Side-chain replacements in a minibinder against an NttA domain protein

The target was an NttA domain-containing protein from unclassified Betaproteobacteria, annotated as a substrate of the type II secretion system. Its site was largely helical, with hydrophobic residues bordered by acidic ones, and the starting design was a 71-residue minibinder.

Target sequence: MHPLLKTLFGVVLTLTFGPAFAGTEGTKGCDAGKREWVEYIQDNLPFLFCDVDSPFVKCADVSPIQCRKIASAAATECLAKLDQTIPPLLNRTEAGDRGEAVGDCMGGKMFKAIKLREDKDPGCAGML

Starting binder: MREELLEELEEVIKRIRGPASAAFRNAAAFVLGSGDIESMKGYLSRLSQFHPEESEEFMEILRRILAEEER

Folding the sequences together gives this model.
């Protein structure tokens, strides 16, 4: 049981945990439960990679929806692959470090699954 | 000098610890290749919410690199 959760029920916990699970500035010193952290990654990280204006969507023949399906599958695979390295409670440093590892794993899988096209924008050559 | 600014950009990106870090690297590669930060403005704004202080520095360095390339 996370000590912070005992004192922060309801709305405050919701506001505090969103950015904190991504290793942001919002909740310095708070620990996150592994289950909640994994759910945050699965729910939010595909949108970071596959935003309508994101490089992946700008540089490939995929819709944002198709991109997010690919990213969600990649997130599931990467979280499973890294499962044994994720502690039951993550402090901010661990959440950041494990988040970076998951993001790097997902990016690699997405680069293999999505064919990027240099001809769609001059910026797309920079990604290749 | 472009090389010094690229080193500064790399150092800022290294301080972005978390799942968004790869997204910042991809965005930087795109902006530097396109020469256009404005087309990415909406996405960068949404991305910056995960790392507000680093994002300000990230975007400033990108603008400086692009300004030098216009010379």
């Amino acid at each position: 049981m996370h000590p912070l959760l005992k004192t922060l029920f309801g709305v405050v916990l919701t506001l505090t945990f969103g950015p904190a699970f991504a290793g942001t500035e919002g909740t310095k010193g708070c620990d996150a439960g592994k289950r909640e952290w994994v759910e945050y990654i699965q729910d939010n990280l595909p949108f970071l990679f596959c935003d309508v204006d994101s490089p992946f969507v700008k540089c490939a023949d995929v819709s944002p929806i198709q991109c997010r399906k690919i990213a969600s599958a990649a997130a599931t695979e990467c979280l499973a692959k890294l499962d044994q390295t994720i502690p039951p409670l993550l402090n901010r440093t661990e959440a950041g470090d494990r988040g970076e590892a998951v993001g790097d794993c997902m990016g690699g899988k997405m680069f293999k699954a999505i064919k990027l096209r240099e001809d769609k924008d001059p910026g797309c050559a920079g990604m290749l | 000098m472009r090389e010094e600014l690229l080193e500064e950009l790399e150092e800022v990106i290294k301080r972005i610890r978390g799942p968004a870090s790869a997204a910042f690297r991809n965005a930087a590669a795109f902006v530097l290749g396109s020469g256009d930060i404005e087309s990415m403005k909406g996405y960068l704004s949404r991305l910056s919410q995960f790392h507000p202080e680093e994002s300000e520095e990230f975007m400033e360095i990108l603008r400086r690199i692009l300004a030098e390339e216009e010379r």

In the starting complex, binder loop residues 17 to 19 lay against target L45 and the stretch from G96 to E100. The binder's second helix ran past target F49 toward M127, and its third faced target L48 to K58. All structures were computed, and every outcome is a prediction drawn from them rather than a measurement. Each round changed the incumbent, the best design up to that point. Residues belong to the binder unless assigned to the target.

1. R17W+P19A+A22G+L47Y changed an arginine paired with target D97 and E100, a proline on target A22, I41, L45 and G99, and residues touching target F49 and L48. Predicted affinity was lower. The pose shifted, W17 settled near target F21 and G96, and A19 and G22 made little contact. Losing both salt bridges and packing probably contributed.

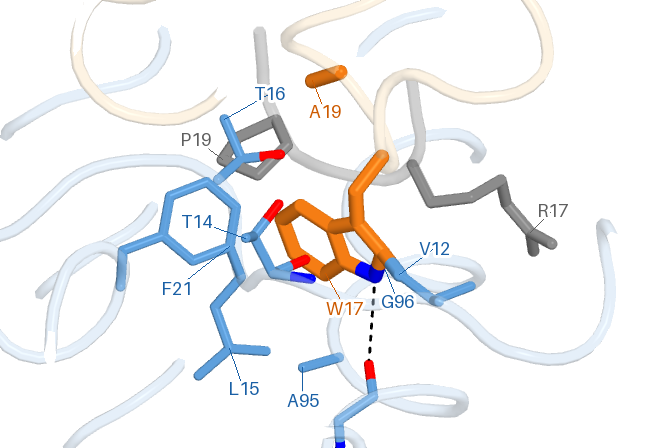
R17W and P19A near target F21, R92 and G96, with the old binder laid onto the new pose (old side chains gray, new orange, target blue). Throughout, dashed lines are the polar contacts of just the one model drawn; the text follows the consensus of the predictions, so the two can differ.

2. N26Y+S39A+H51A replaced an asparagine against target M127, a serine grazing target K58 and a histidine with no stable contact. The combination was expected to help and became the incumbent. Y26 reached target F49, F56, G107, F111 and M127, while the alanines added no contacts. Filling this hydrophobic patch with a ring was the likeliest, though not isolated, cause.

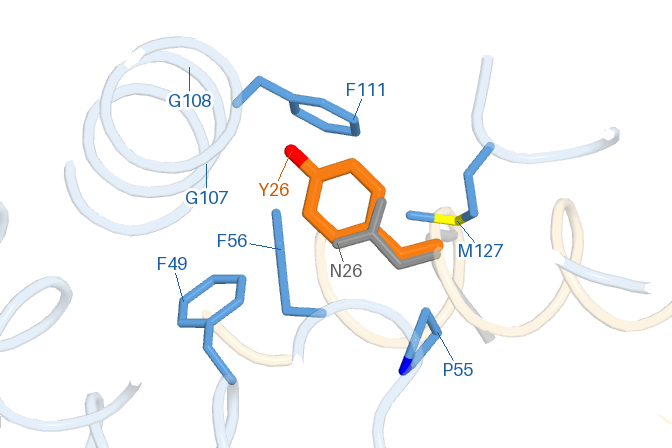
N26Y with target F49, F56, G107, F111 and M127.

3. G18W+P19A+F50L altered the backbone hydrogen-bond partner of target G96, the proline on target L45 and G99, and a ring on target L48. Predicted affinity fell sharply. W18 touched target F17 and G96 without that bond, while A19 and L50 kept their partners. The loop may depend on the backbone shapes that glycine and proline favor.

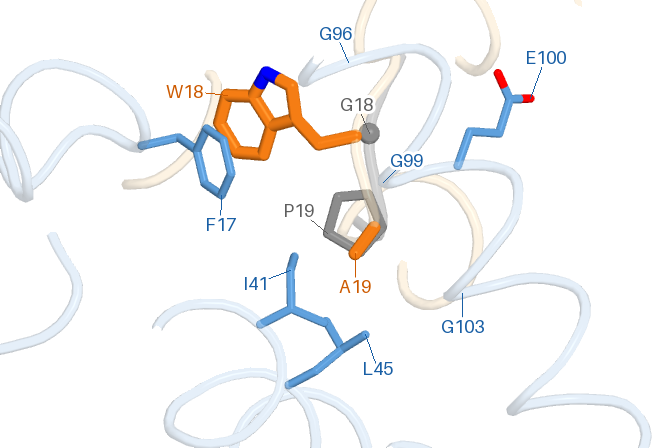
G18W and P19A with target F17, L45, G96 and G99.

4. In F30Y+S34G, the original phenylalanine lay against target P55, K58, C59, D121 and G123, and the serine against target P122. The pair was expected to hurt. Y30 added target M127 and a hydrogen bond to target D121, whereas G34 made only glancing contact. The glycine may have cost packing and helix stability.

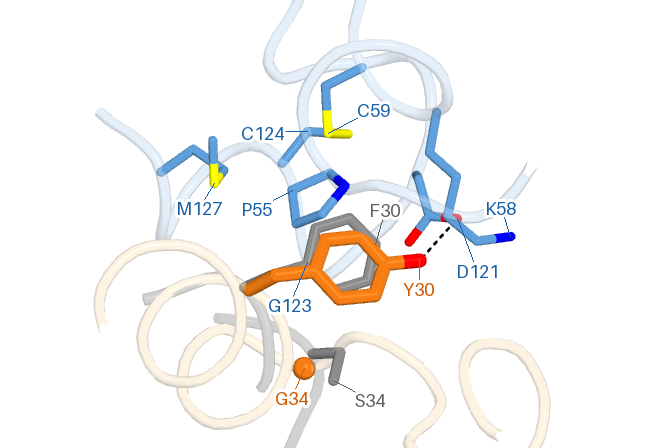
F30Y and S34G with target P55, D121, G123 and M127.

5. A23I+A27R+F50Y changed two residues resting on target L48 and, at position 27, an alanine skimming target P55. Predicted affinity was much lower. I23 extended to target F49 and F56 and R27 paired with target D51, but the pose shifted, Y50 disengaged and G18 lost its hydrogen bond. The added bulk possibly displaced the binder.

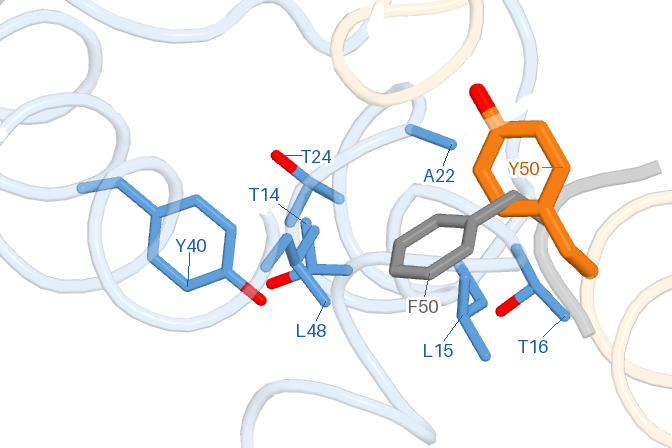
F50Y with target T14, L15, Y40 and L48.

6. P19S+F30E+G33Q+L47F involved the proline on target L45, the ring on target P55 and C59, a glycine near target G123 and a leucine on target L48. The set was expected to hurt badly, and no reliable complex emerged. Placing glutamate on a largely nonpolar patch beside target D121 was one plausible liability.

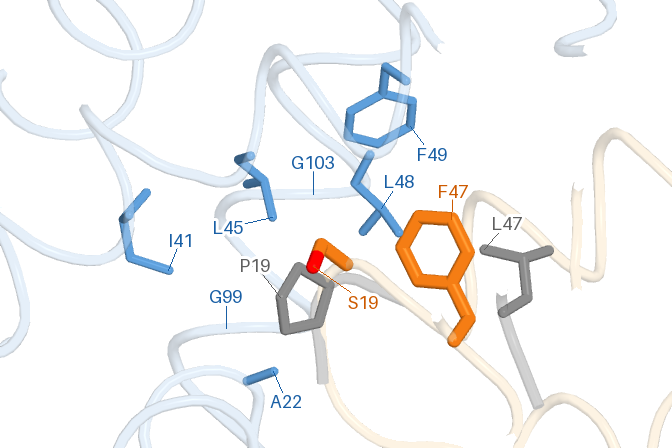
P19S and L47F laid onto the earlier pose, near target L45, L48 and G99.

7. P19Q+A22H+Y43M+F50L replaced residues touching target L45, F49, D51 to P55, and L48, respectively; Y43 had also hydrogen-bonded to the backbone of target L48. Predicted affinity dropped steeply. The binder could not be placed with confidence, perhaps because several packing contacts were disturbed together.

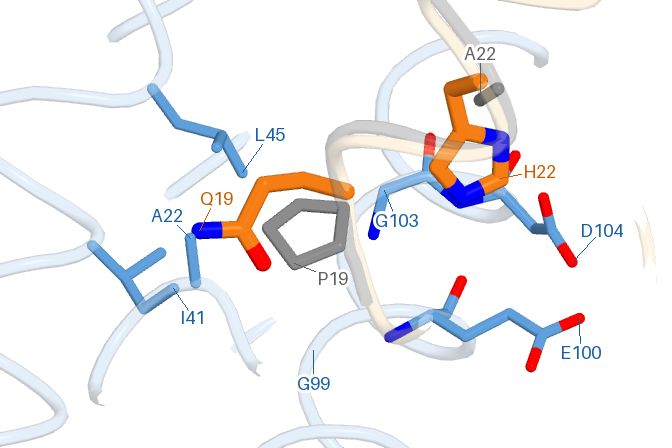
P19Q and A22H laid onto the earlier pose, near target L45, G99 and G103.

8. G18Q+R25F+Y43I changed the glycine bonded to target G96, an arginine then only brushing target D104, and the tyrosine along target D51 to P55. A large loss of affinity was predicted, with no dependable pose. Nonpolar side chains may have suited these acidic surroundings poorly.

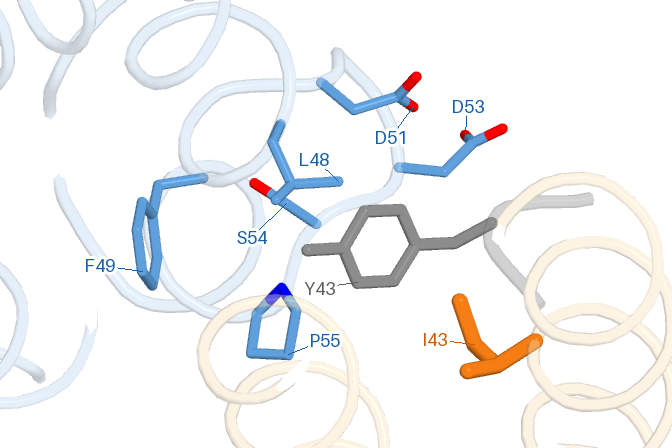
Y43I laid onto the earlier pose, near target D51, D53 and P55.

9. A23P+F30Y+M40Y+E70R replaced an alanine on target L48, two residues sharing target P55 and K58, and a glutamate outside the interface. Predicted affinity was higher, and all four were carried forward. P23 covered target L48 and F49. Both tyrosines hydrogen-bonded to target D121, with Y30 also reaching target C124 and M127, and Y40 bonding to the backbone of target G123. Since F30Y had also appeared in round 4, the gain could not be assigned to it alone.

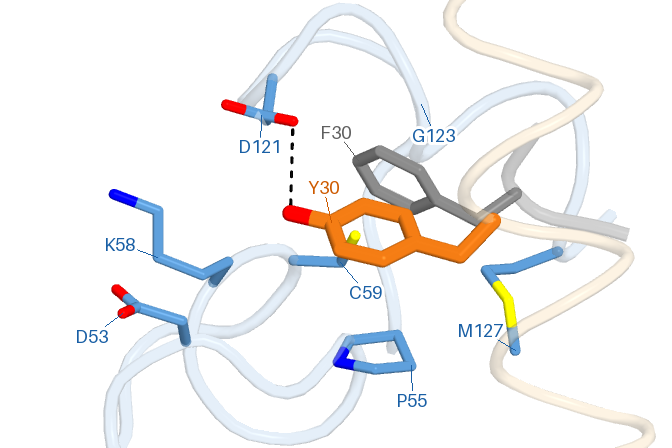
F30Y with target P55, C59, D121, G123 and M127.

10. R46E+L47V changed an arginine salt-bridged to target D51 and D53 and a leucine by then scarcely touching target L48. These replacements were expected to hurt severely. No credible pose remained, most likely because the glutamate faced two like charges.

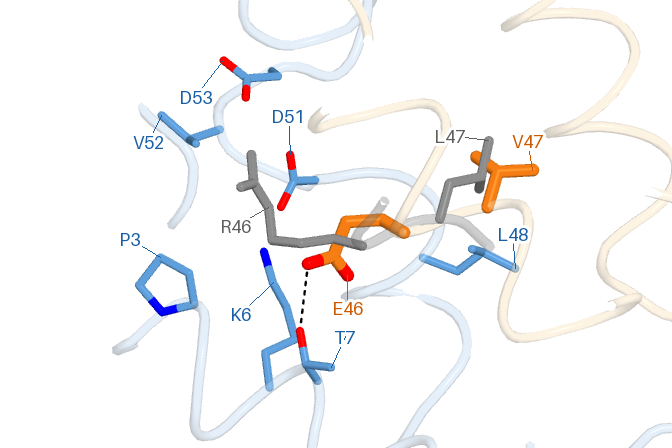
R46E and L47V with target L48, D51 and D53.

11. S21A+Y40M replaced a serine at the edge of target E100 and D104 and the tyrosine bonded to target D121 and G123. Predicted affinity was far lower. A21 rested on target E100, but M40 found no lasting partner, the pose moved and R17 lost target D97. This wider rearrangement may have mattered more than the missing hydroxyl bonds.

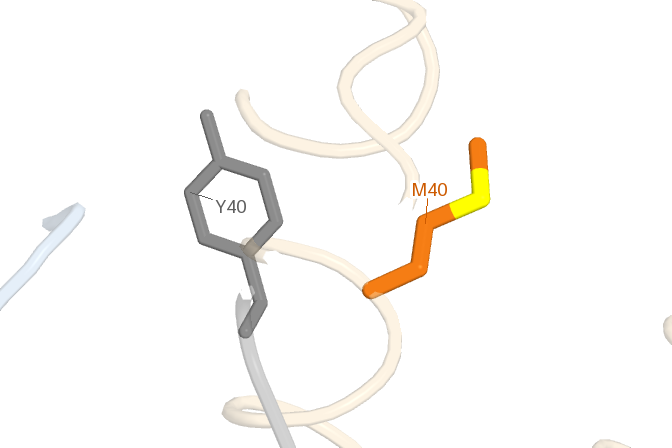
Y40M, with the old binder laid onto the new pose and no target residue close enough to draw.

12. E7R+V31L concerned two residues with no persistent target contact. Predicted affinity declined markedly. Neither new side chain engaged the target, although S34 left target P122 and Y40 exchanged its hydrogen bonds for one to the backbone of target D53. Direct contacts did not explain the result; altered packing within the binder was a possibility.

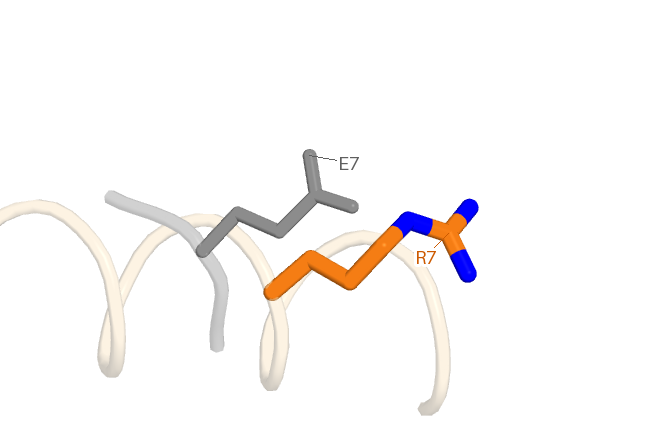
E7R, with no target residue close enough to draw.

13. A27G+S34G replaced an alanine then free of the target and the serine on target P122. The pair was expected to hurt considerably. G34 only grazed the surface, Y30 lost target C124 and M127, and Y40 lost target D121. Two flexible glycines probably loosened the second helix, consistent with round 4.

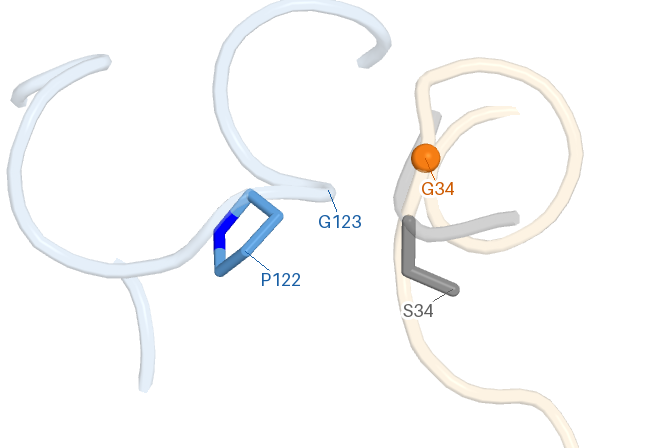
S34G with target P122 and G123.

14. S21A+F50W changed the serine near target E100 and D104 and the phenylalanine on target L48. Predicted affinity rose, giving a new incumbent. W50 spread across target N44, L45 and L48, and A20 also gained target L48. Because A21 made little contact, the broader indole ring was the more probable source of the gain.

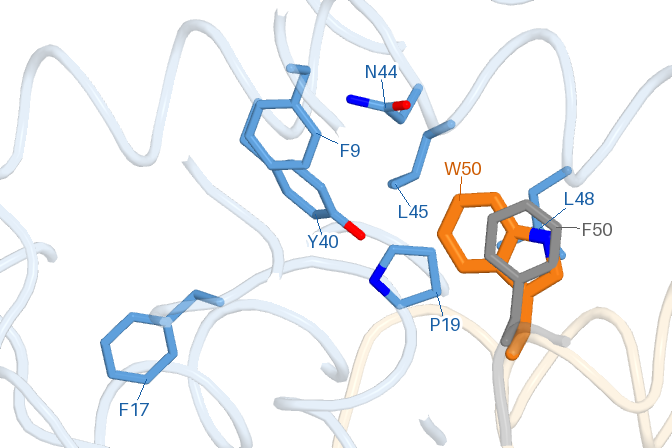
F50W with target N44, L45 and L48.

15. P19A+Y43F+E54D altered the proline on target L45 and G99, the tyrosine along target D51 to P55, and a non-contacting glutamate. The predicted loss of affinity was large. A19 kept its partners, but G18 lost its bond to target G96 and F43 disengaged. Both the proline's rigidity and the tyrosine's hydroxyl may have helped seat the binder.

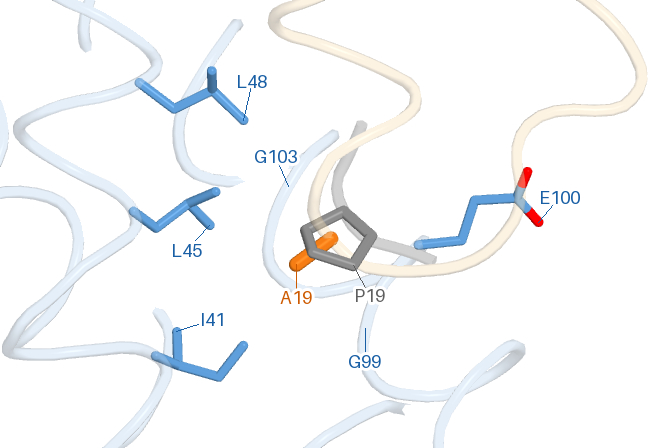
P19A with target I41, L45 and G99.

16. R17Y+R25L+Y30M replaced the arginines paired with target D97, E100 and D104, and a tyrosine bonded to target D121. Together they were expected to hurt greatly. In a shifted pose, Y17 touched target A95 and G96, L25 had no stable partner, and M30 kept most of the packing without the hydrogen bond. Lost charge pairing was a likely factor.

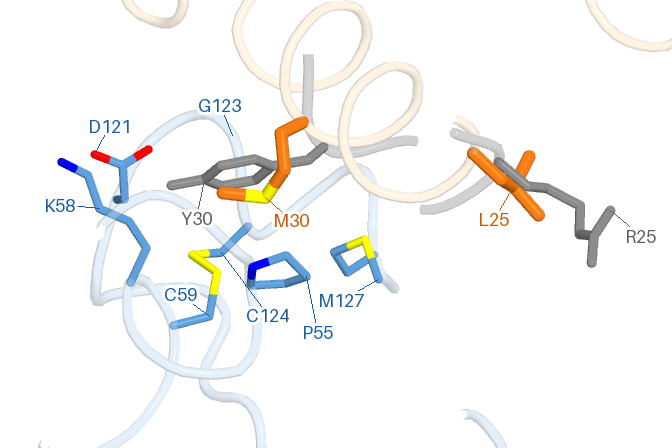
Y30M and R25L, with target P55, C59, D121 and M127.

17. A20I+P23Q+G33A+R46Q changed two compact residues on target L48, the glycine near target G123 and the arginine bridging target D51 and D53. Predicted affinity was much reduced, and the pose was unresolved. As in round 10, removing the positive charge may have contributed, as may crowding around target L48.

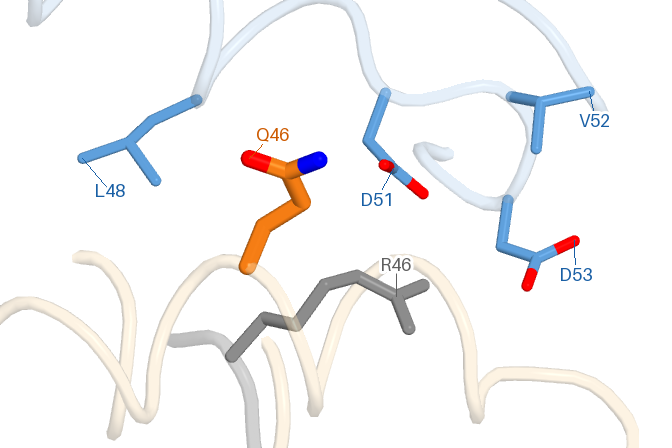
R46Q with target L48, D51 and D53.

18. Y40H+L47M+E53L replaced the tyrosine bonded to target D121 and G123, a leucine skimming target L48 and a non-contacting glutamate. Predicted affinity was essentially unchanged, and the incumbent stayed. H40 and L53 made no stable contacts, while M47 packed against target L48. The Y40 bonds therefore appeared dispensable here, unless another replacement compensated.

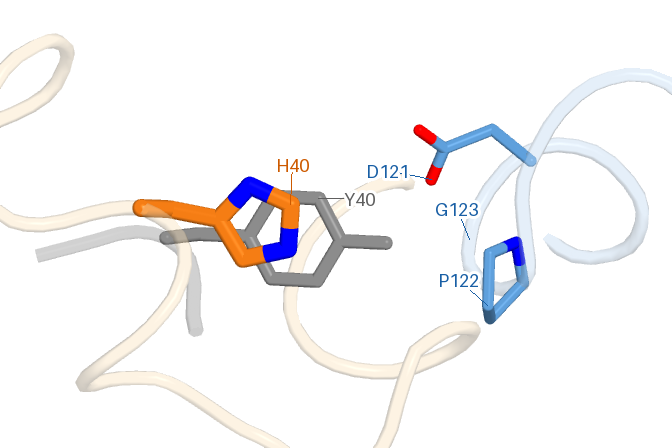
Y40H with target D121, P122 and G123.

The best design came from round 14 and carried S21A+A23P+N26Y+F30Y+S39A+M40Y+F50W+H51A+E70R. Its modelled interface was confident, and its predicted affinity was far higher than that of the start.

Final binder: MREELLEELEEVIKRIRGPAAAPFRYAAAYVLGSGDIEAYKGYLSRLSQWAPEESEEFMEILRRILAEERR

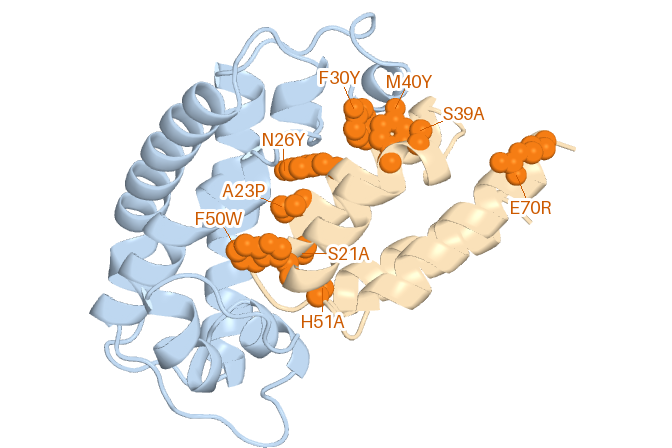
The final complex, with the target pale blue, the binder pale orange and the changed side chains as orange spheres.

Although no replacement was tested alone, the predictions favored large aromatic side chains on the target's nonpolar patches: Y26 on target F56, G107 and F111, Y30 between target P55 and M127 with a bond to target D121, and W50 on target N44, L45 and L48. They favored arginines facing the acidic border, R17 at target D97 and E100, R46 at target D51 and D53 and, less certainly, R25 at target D104. Keeping G18 and P19 in the loop, compact residues at 20 and 23, and Y43 along target D51 to P55 was also preferred, whereas position 40 tolerated histidine in one combination. The predictions disfavored combinations that put negative charge beside the target's aspartates, added glycine to the second helix, or placed long side chains at 23 and 27.